Antibody variants against a polyketide cyclase/dehydrase from Alishewanella

The target was a polyketide cyclase/dehydrase from Alishewanella, with this sequence: MPLVNYRVKVHASANKLWDMMLDKMRRPDKYVPGIVRVAILREHSANCIEREMETAQGKVIRELIVAEPLTLTVIFKSYQDEVYSGFVTNTIFEEDDGVYLDYTLNWTLKPGKSAAQPDSFWQETIKNAVLHAKQLAES

The starting antibody Fv, numbered sequentially along each chain, was: VH: EVQLVQSGAEVKKPGSSVKVSCKASGYNITKYYIHWVRQAPGQGLEWIGEILALVDSINYNQKFKDRATLTVDKSTSTAYMELSSLRSEDTAVYYCARSLGGFYDPTGFDIWGQGTLVTVSS VL: DIQMTQSPSSVSASVGDRVTITCKASQGINYNRAWYQQKPGKSPKLLIYAGDKLQSGVPSRFSDSGSGTDFTLTISSLQPEDFATYFCQQYYEFPYTFGGGTKVEIK

In silico complex, binder last:
Amino acid sequence: MPLVNYRVKVHASANKLWDMMLDKMRRPDKYVPGIVRVAILREHSANCIEREMETAQGKVIRELIVAEPLTLTVIFKSYQDEVYSGFVTNTIFEEDDGVYLDYTLNWTLKPGKSAAQPDSFWQETIKNAVLHAKQLAES
Amino acid sequence: EVQLVQSGAEVKKPGSSVKVSCKASGYNITKYYIHWVRQAPGQGLEWIGEILALVDSINYNQKFKDRATLTVDKSTSTAYMELSSLRSEDTAVYYCARSLGGFYDPTGFDIWGQGTLVTVSS
Amino acid sequence: DIQMTQSPSSVSASVGDRVTITCKASQGINYNRAWYQQKPGKSPKLLIYAGDKLQSGVPSRFSDSGSGTDFTLTISSLQPEDFATYFCQQYYEFPYTFGGGTKVEIK
């Protein structure tokens, strides 16, 4: 039942980082290693989409995604997942000493289901994802 | 063609160190995990650790944590494994292998180097 | 550490035989498992990963079945090139671990 996060300081403007988060919601293949196909299933608005993506190993992930510019937060809700319910957030924090990027995953097992991966796997996944976004933003 | 090509065999004395290279060609070394695995004569396979250069992530088998060092030189597309304080029981063939660096879907080791025999004898 | 217990340690078989190799994990590893083939003097070759997915270029006579902690590699009709040692592996949690191997020999 993973509740994991990773937060890192990013030496880039909040505006640049936000533009990257918006680009990532439509083009995860540019930001997430191992994504080989992306389809926008439905566009509710510029900031609200249903997206399907496929990994190199054939796993299909479908998410309802909402970008909220006032909170600098993108929220990802998986649907049709057989094991978990919950959400992931990508949030930009503007602090006195700089700009921070936080990814938070908060999932609960569905009734009668067993964990697909250990919690340490999701912690590593979230850590690597935010560090990769940091490196892209700072290049 | 995707390949991992390792450095040649080494003969070492106890207490010394060895540094084995693994050159990647045909793909971007930074986007895949490089694993190191050893096989002692007549024995099974033992995982030493992994490195993902994309985000500078390194994970060691705790058994090797204080003796093994994994690095990647991005400019030469070469991974390295250094093992210090060598003992006779470190005599083995050392392999590098890759797995996909995808964040959502772990996988097996799809490409292996040819192996590097390290012999530790007095 | 997750122990991978592989049996039998060796199998003597003829071309055309059906060969089964079992692997038991000391805890649940979901689909985070793989099978490798190794011939003398060569590096391991990936056969099957992610439960039952066949690596590109691997013949369909190789298959994986099982659930929970017990998994079986099956070679449906043994060919001359299949005489080798086979290893199972878990990549569910660190340290990643391998079974002890099963040598498939000519009868």

All structures and binding outcomes described here were computed, not measured in a laboratory.

The first variant put phenylalanine in place of heavy Leu54 in CDR-H2 and was predicted to bind worse than its parent, the starting design. The leucine had rested against target Pro33 and His132. The variant could not be placed reliably on the target, so its contacts offered no explanation.

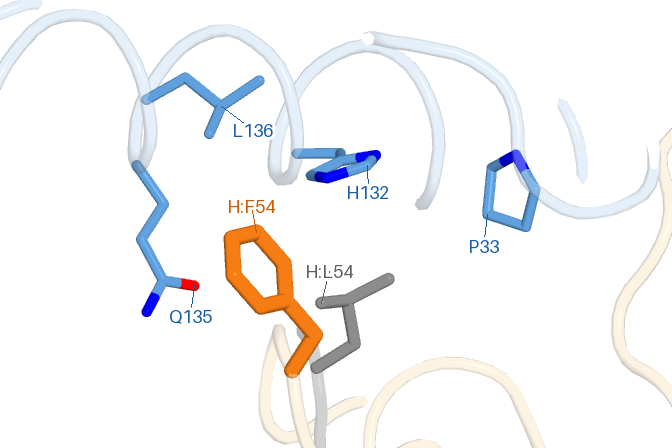
Phenylalanine in place of heavy Leu54, with the old side chain gray, the new one orange, and target Pro33, His132, Gln135 and Leu136 blue. Each close-up shows one of several predicted models, with close polar atoms joined by dashes; the text counts only contacts that most of the models share.

Isoleucine in place of heavy Val55 was predicted to bind worse. The valine had sat against Asn128, Leu131 and His132 on a target helix. An extra methyl group may have crowded that surface, although the modelled complex was too uncertain to show it.

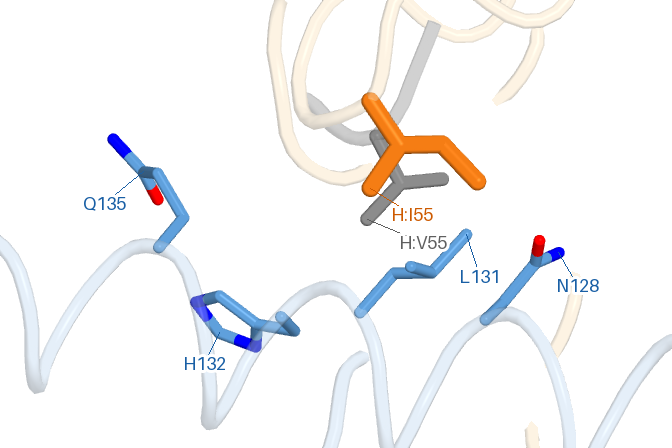
Isoleucine in place of heavy Val55, with target Asn128, Leu131, His132 and Gln135.

With histidine in place of heavy Leu54, the antibody was predicted to bind worse. No dependable structure emerged. A flat, polar ring may have been a poorer partner than leucine for the nonpolar surface of target Pro33.

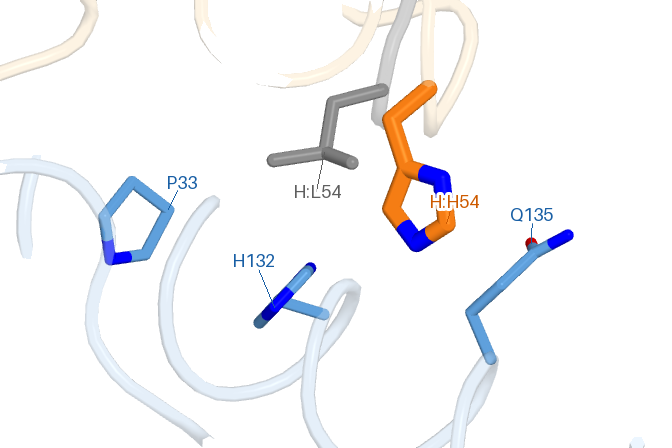
Histidine in place of heavy Leu54, beside target Pro33, His132 and Gln135.

In CDR-H3, leucine in place of heavy Phe103 worsened predicted binding. The phenylalanine had contacted target Val32, Pro33, Asn128 and Ala129, while its backbone hydrogen-bonded to target Thr125. It thus spanned a loop and a helix, a gap that the smaller leucine may have filled less well, though the variant's position was unresolved.

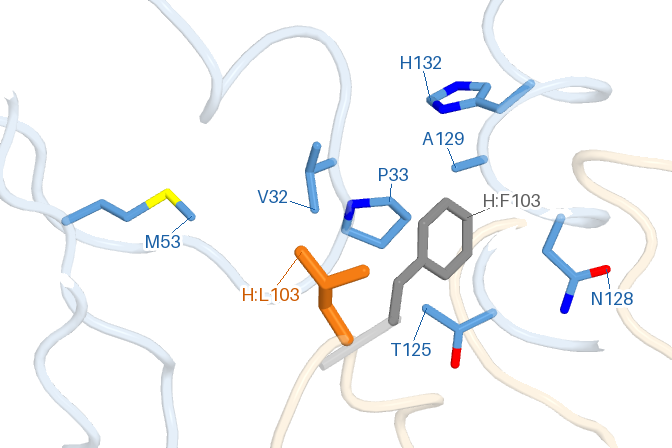
Leucine in place of heavy Phe103, among target residues including Val32, Pro33, Thr125, Asn128 and Ala129.

A variant with phenylalanine in place of both heavy Leu54 and heavy Val55 was predicted to bind worse. The original pair had covered target Pro33 and the helix face around His132. Adjacent rings may have been too bulky there, but without a trustworthy model the effect could not be divided between them.

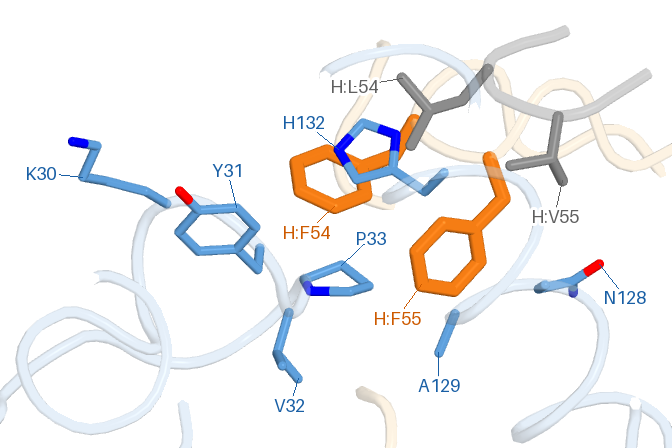
Phenylalanine in place of heavy Leu54 and Val55, with target residues including Val32, Pro33, Asn128 and His132.

Tryptophan in place of heavy Pro106, combined with leucine in place of light Tyr49, was predicted to bind worse. The proline had lain against target Phe121, whereas the framework tyrosine only grazed target Gln57. Exchanging a compact, loop-constraining residue for a large one was a plausible cause, but the substitutions were not separated and the new binding geometry was uncertain.

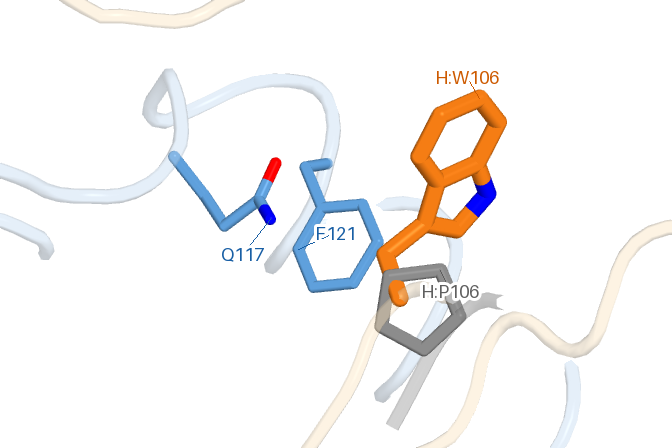
Tryptophan in place of heavy Pro106, near target Gln117 and Phe121.

The next variant carried valine in place of heavy Leu54 and glutamine in place of light Tyr92, and it was predicted to bind worse. The tyrosine, in CDR-L3, had packed against target Gln117 and Pro118. Both substitutions removed nonpolar surface, at separate parts of the interface, and either could have mattered. No reliable complex was obtained, and the starting design remained the parent.

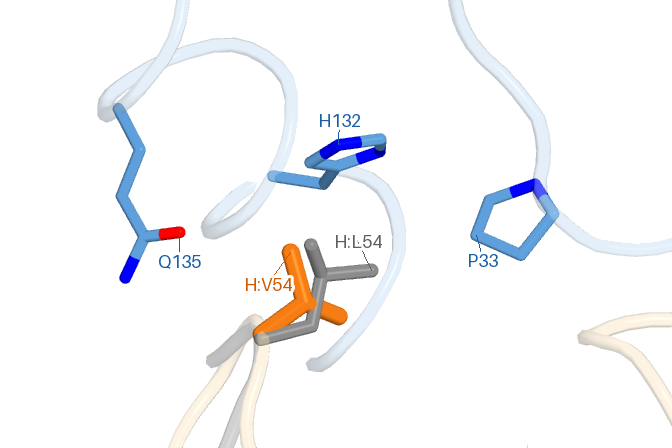
Valine in place of heavy Leu54, with target Pro33, His132 and Gln135.

Threonine in place of heavy Ser57 in CDR-H2 was predicted to bind far better. The serine had hydrogen-bonded to target Glu124; the threonine bonded to target Asn128, and heavy Tyr33 gained a bond to Glu124. Heavy Leu100 lost its contact with target Gln57. Threonine's added methyl may have steered the hydroxyl into a more favorable network along the helix. This variant became the parent.

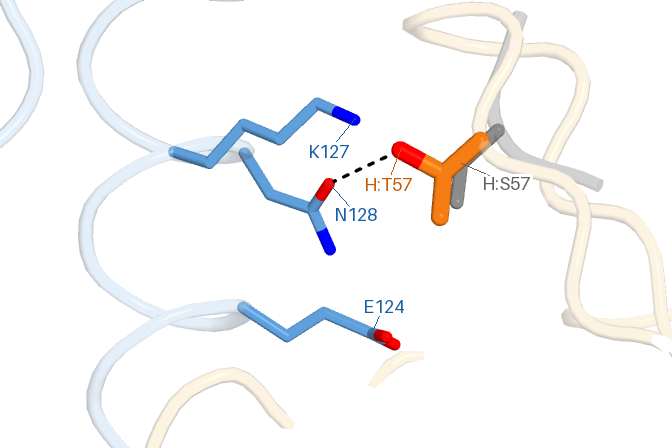
Threonine in place of heavy Ser57, beside target Glu124, Lys127 and Asn128.

On that parent, threonine in place of heavy Leu54 was predicted to bind far worse. It kept the packing against target His132 and a backbone hydrogen bond to target Gln135, and added a hydrogen bond to His132, but it no longer covered target Pro33. Heavy Tyr33 also lost its bond to target Glu124, and heavy Val55 its contact with target Asn128. New backbone bonds from heavy Val55 and Phe103 apparently could not compensate, suggesting that this position needed nonpolar reach.

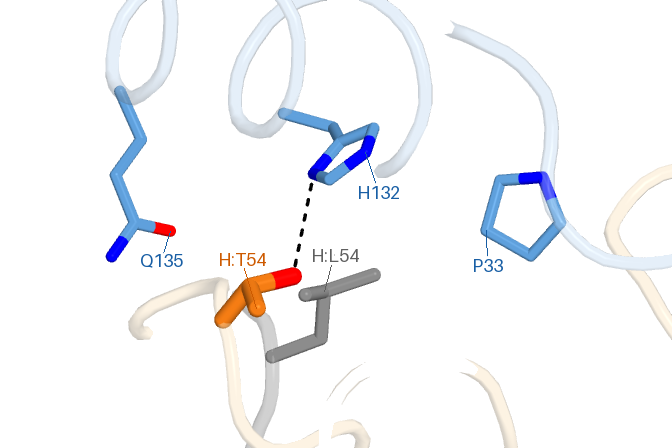
Threonine in place of heavy Leu54, with target Pro33, His132 and Gln135.

With lysine in place of light Phe94 in CDR-L3, the antibody was predicted to bind far better. The phenylalanine had scarcely reached target Glu124, whereas the lysine formed a salt bridge with it. A positive charge probably suited this spot all the more because heavy Glu50 lay close to the same target carboxylate. Although heavy Thr107 lost its contact with target Gln57, the lysine was carried forward with heavy Thr57.

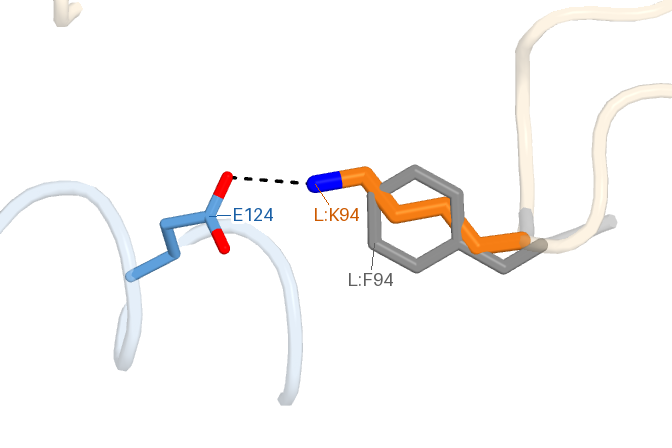
Lysine in place of light Phe94, beside target Glu124.

Phenylalanine in place of heavy Tyr33 in CDR-H1, together with asparagine in place of heavy Asp105 in CDR-H3, was predicted to bind far worse. Removing the tyrosine hydroxyl eliminated hydrogen bonds to target Glu124 and Asn128. The asparagine still lay against target Thr55 and Gln57 but lacked the aspartate's hydrogen bond to Thr55, and light Lys53 lost its bond to the Gln57 backbone. Both substitutions preserved shape while sacrificing polar interactions, so neither could be singled out.

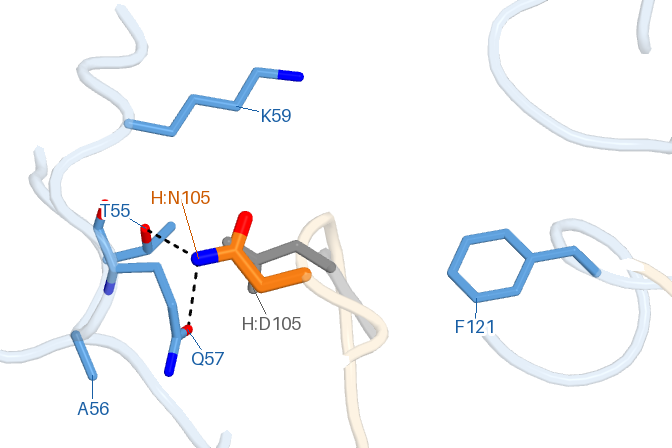
Asparagine in place of heavy Asp105, with target Thr55, Ala56, Gln57, Lys59 and Phe121.

Serine in place of light Tyr31 in CDR-L1 left predicted binding about the same. Neither residue made a lasting contact with the target, which probably explained the tolerance. Hydrogen bonds appeared between heavy Asp105 and target Gln57 without evident benefit, and the parent was kept.

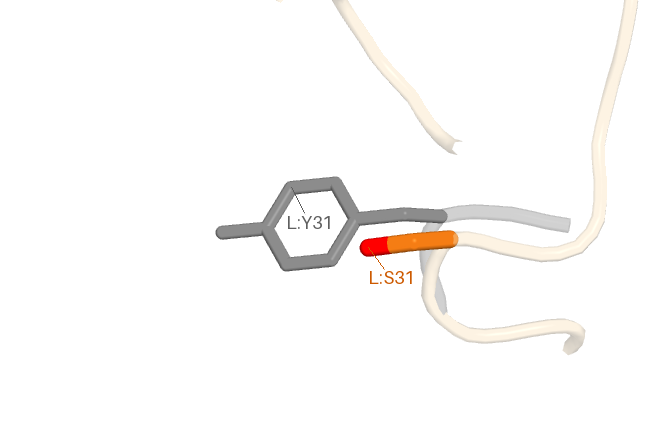
Serine in place of light Tyr31, with no target residue near enough to be drawn.

A variant with phenylalanine in place of heavy Gly102 and histidine in place of light Tyr49 was predicted to bind about as well as the parent. Where the glycine had only brushed the target, the new ring packed against target Pro33, Asn128 and His132. However, heavy Phe103 lost its backbone bond to target Thr125, and heavy Tyr104 lost contact with target Val32 and Ile35, so gains and losses may have cancelled. The histidine, like the tyrosine, merely skimmed target Gln57. Neither substitution was retained.

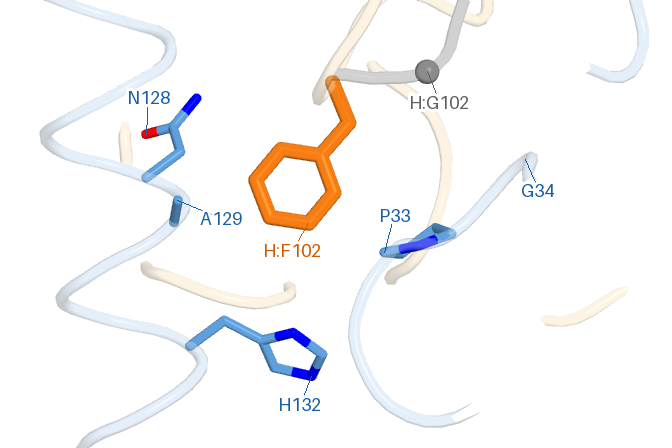
Phenylalanine in place of heavy Gly102, among target Pro33, Gly34, Asn128, Ala129 and His132.

Methionine in place of heavy Ile34, paired with proline in place of heavy Gly101, was predicted to bind better. Heavy position 34 had no steady target contact before or after, and position 101 only traded a faint touch on target Gln57 for one on Pro33. Further along CDR-H3, Tyr104 reached target Trp107 and the Asp105 backbone bonded to target Gln57. Heavy Phe103 exchanged its hydrogen bond to target Thr125 for packing and left target Pro33 and Asn128. The benefit was probably indirect, through a stiffer loop, altered packing beneath it, or both. Both substitutions entered the parent.

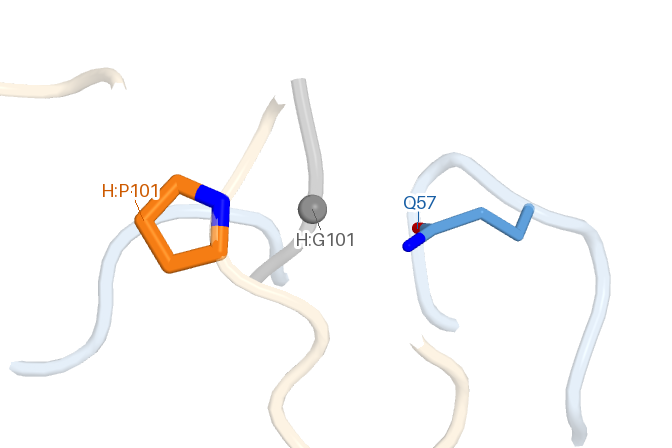
Proline in place of heavy Gly101, near target Gln57.

Phenylalanine in place of heavy Leu54, tried on this parent, was predicted to bind about equally well. The ring kept contact with target His132 and lay against Gln135 and Leu136, giving up target Pro33 and the backbone bond to Gln135. Heavy Pro101 now packed against target Pro33. That cover may explain why a substitution unfavorable in the starting design was tolerated here, though the parents differed elsewhere too. The leucine stayed.

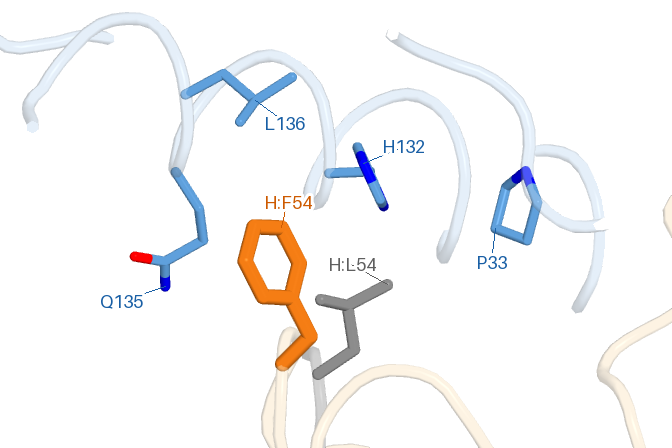
Phenylalanine in place of heavy Leu54, with target Pro33, His132, Gln135 and Leu136.

With isoleucine in place of heavy Leu100 and phenylalanine in place of heavy Gly102, the antibody was predicted to bind far worse. The leucine had rested on target Gly34; the isoleucine made no steady contact, and the new ring lay over target Gly34, Ala56 and Gln57. The antibody shifted, heavy Tyr104 lost target Trp107 and Trp122, and heavy Asp105 lost its bond to target Thr55. Because heavy Phe102 had been tolerated earlier, the cause may have been the isoleucine, the ring's fit beside heavy Pro101, or their combination. The parent was kept.

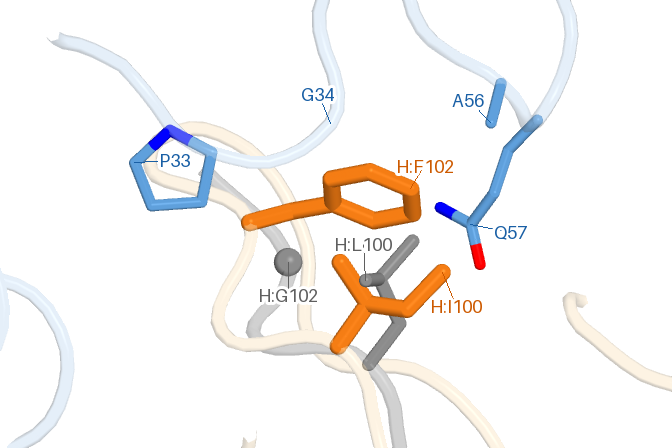
Isoleucine in place of heavy Leu100 and phenylalanine in place of heavy Gly102, with target Pro33, Gly34, Ala56 and Gln57.

The best design overall carried heavy Met34, Thr57 and Pro101 with light Lys94, and was predicted to bind far better than the start. Its sequence was: VH: EVQLVQSGAEVKKPGSSVKVSCKASGYNITKYYMHWVRQAPGQGLEWIGEILALVDTINYNQKFKDRATLTVDKSTSTAYMELSSLRSEDTAVYYCARSLPGFYDPTGFDIWGQGTLVTVSS VL: DIQMTQSPSSVSASVGDRVTITCKASQGINYNRAWYQQKPGKSPKLLIYAGDKLQSGVPSRFSDSGSGTDFTLTISSLQPEDFATYFCQQYYEKPYTFGGGTKVEIK

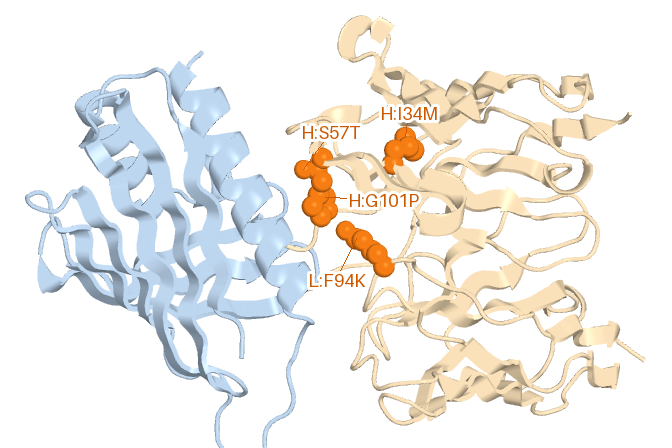
The whole final complex, with the target pale blue, the antibody pale orange, and side chains that differ from the start as orange spheres.

The predictions most clearly favored polar partners for Glu124 and Asn128 on the target helix: lysine at light 94 for a salt bridge, and threonine at heavy 57 for a hydrogen bond. The hydroxyl of heavy Tyr33 bonded to both target residues. Toward target Pro33, Leu131 and His132, they favored nonpolar side chains, with leucine at heavy 54 and compact valine at heavy 55. Polar residues at heavy 54 and extra bulk at heavy 55 were disfavored, and phenylalanine at heavy 54 was at best neutral.

In CDR-H3, the favored design set aromatic Phe103 against target Val32, Met53 and Thr125, and Tyr104 against target Ile61, Trp107 and Trp122. Heavy Asp105 bonded to target Thr55, while heavy Pro106 and light Tyr92 covered target Phe121 and Pro118, respectively. Of these antibody residues, only Phe103 was substituted alone, so support for the rest was less direct. The predictions argued against shrinking that ring, removing the polar bonds of heavy Tyr33 and Asp105 together, or adding loop bulk that displaced established contacts.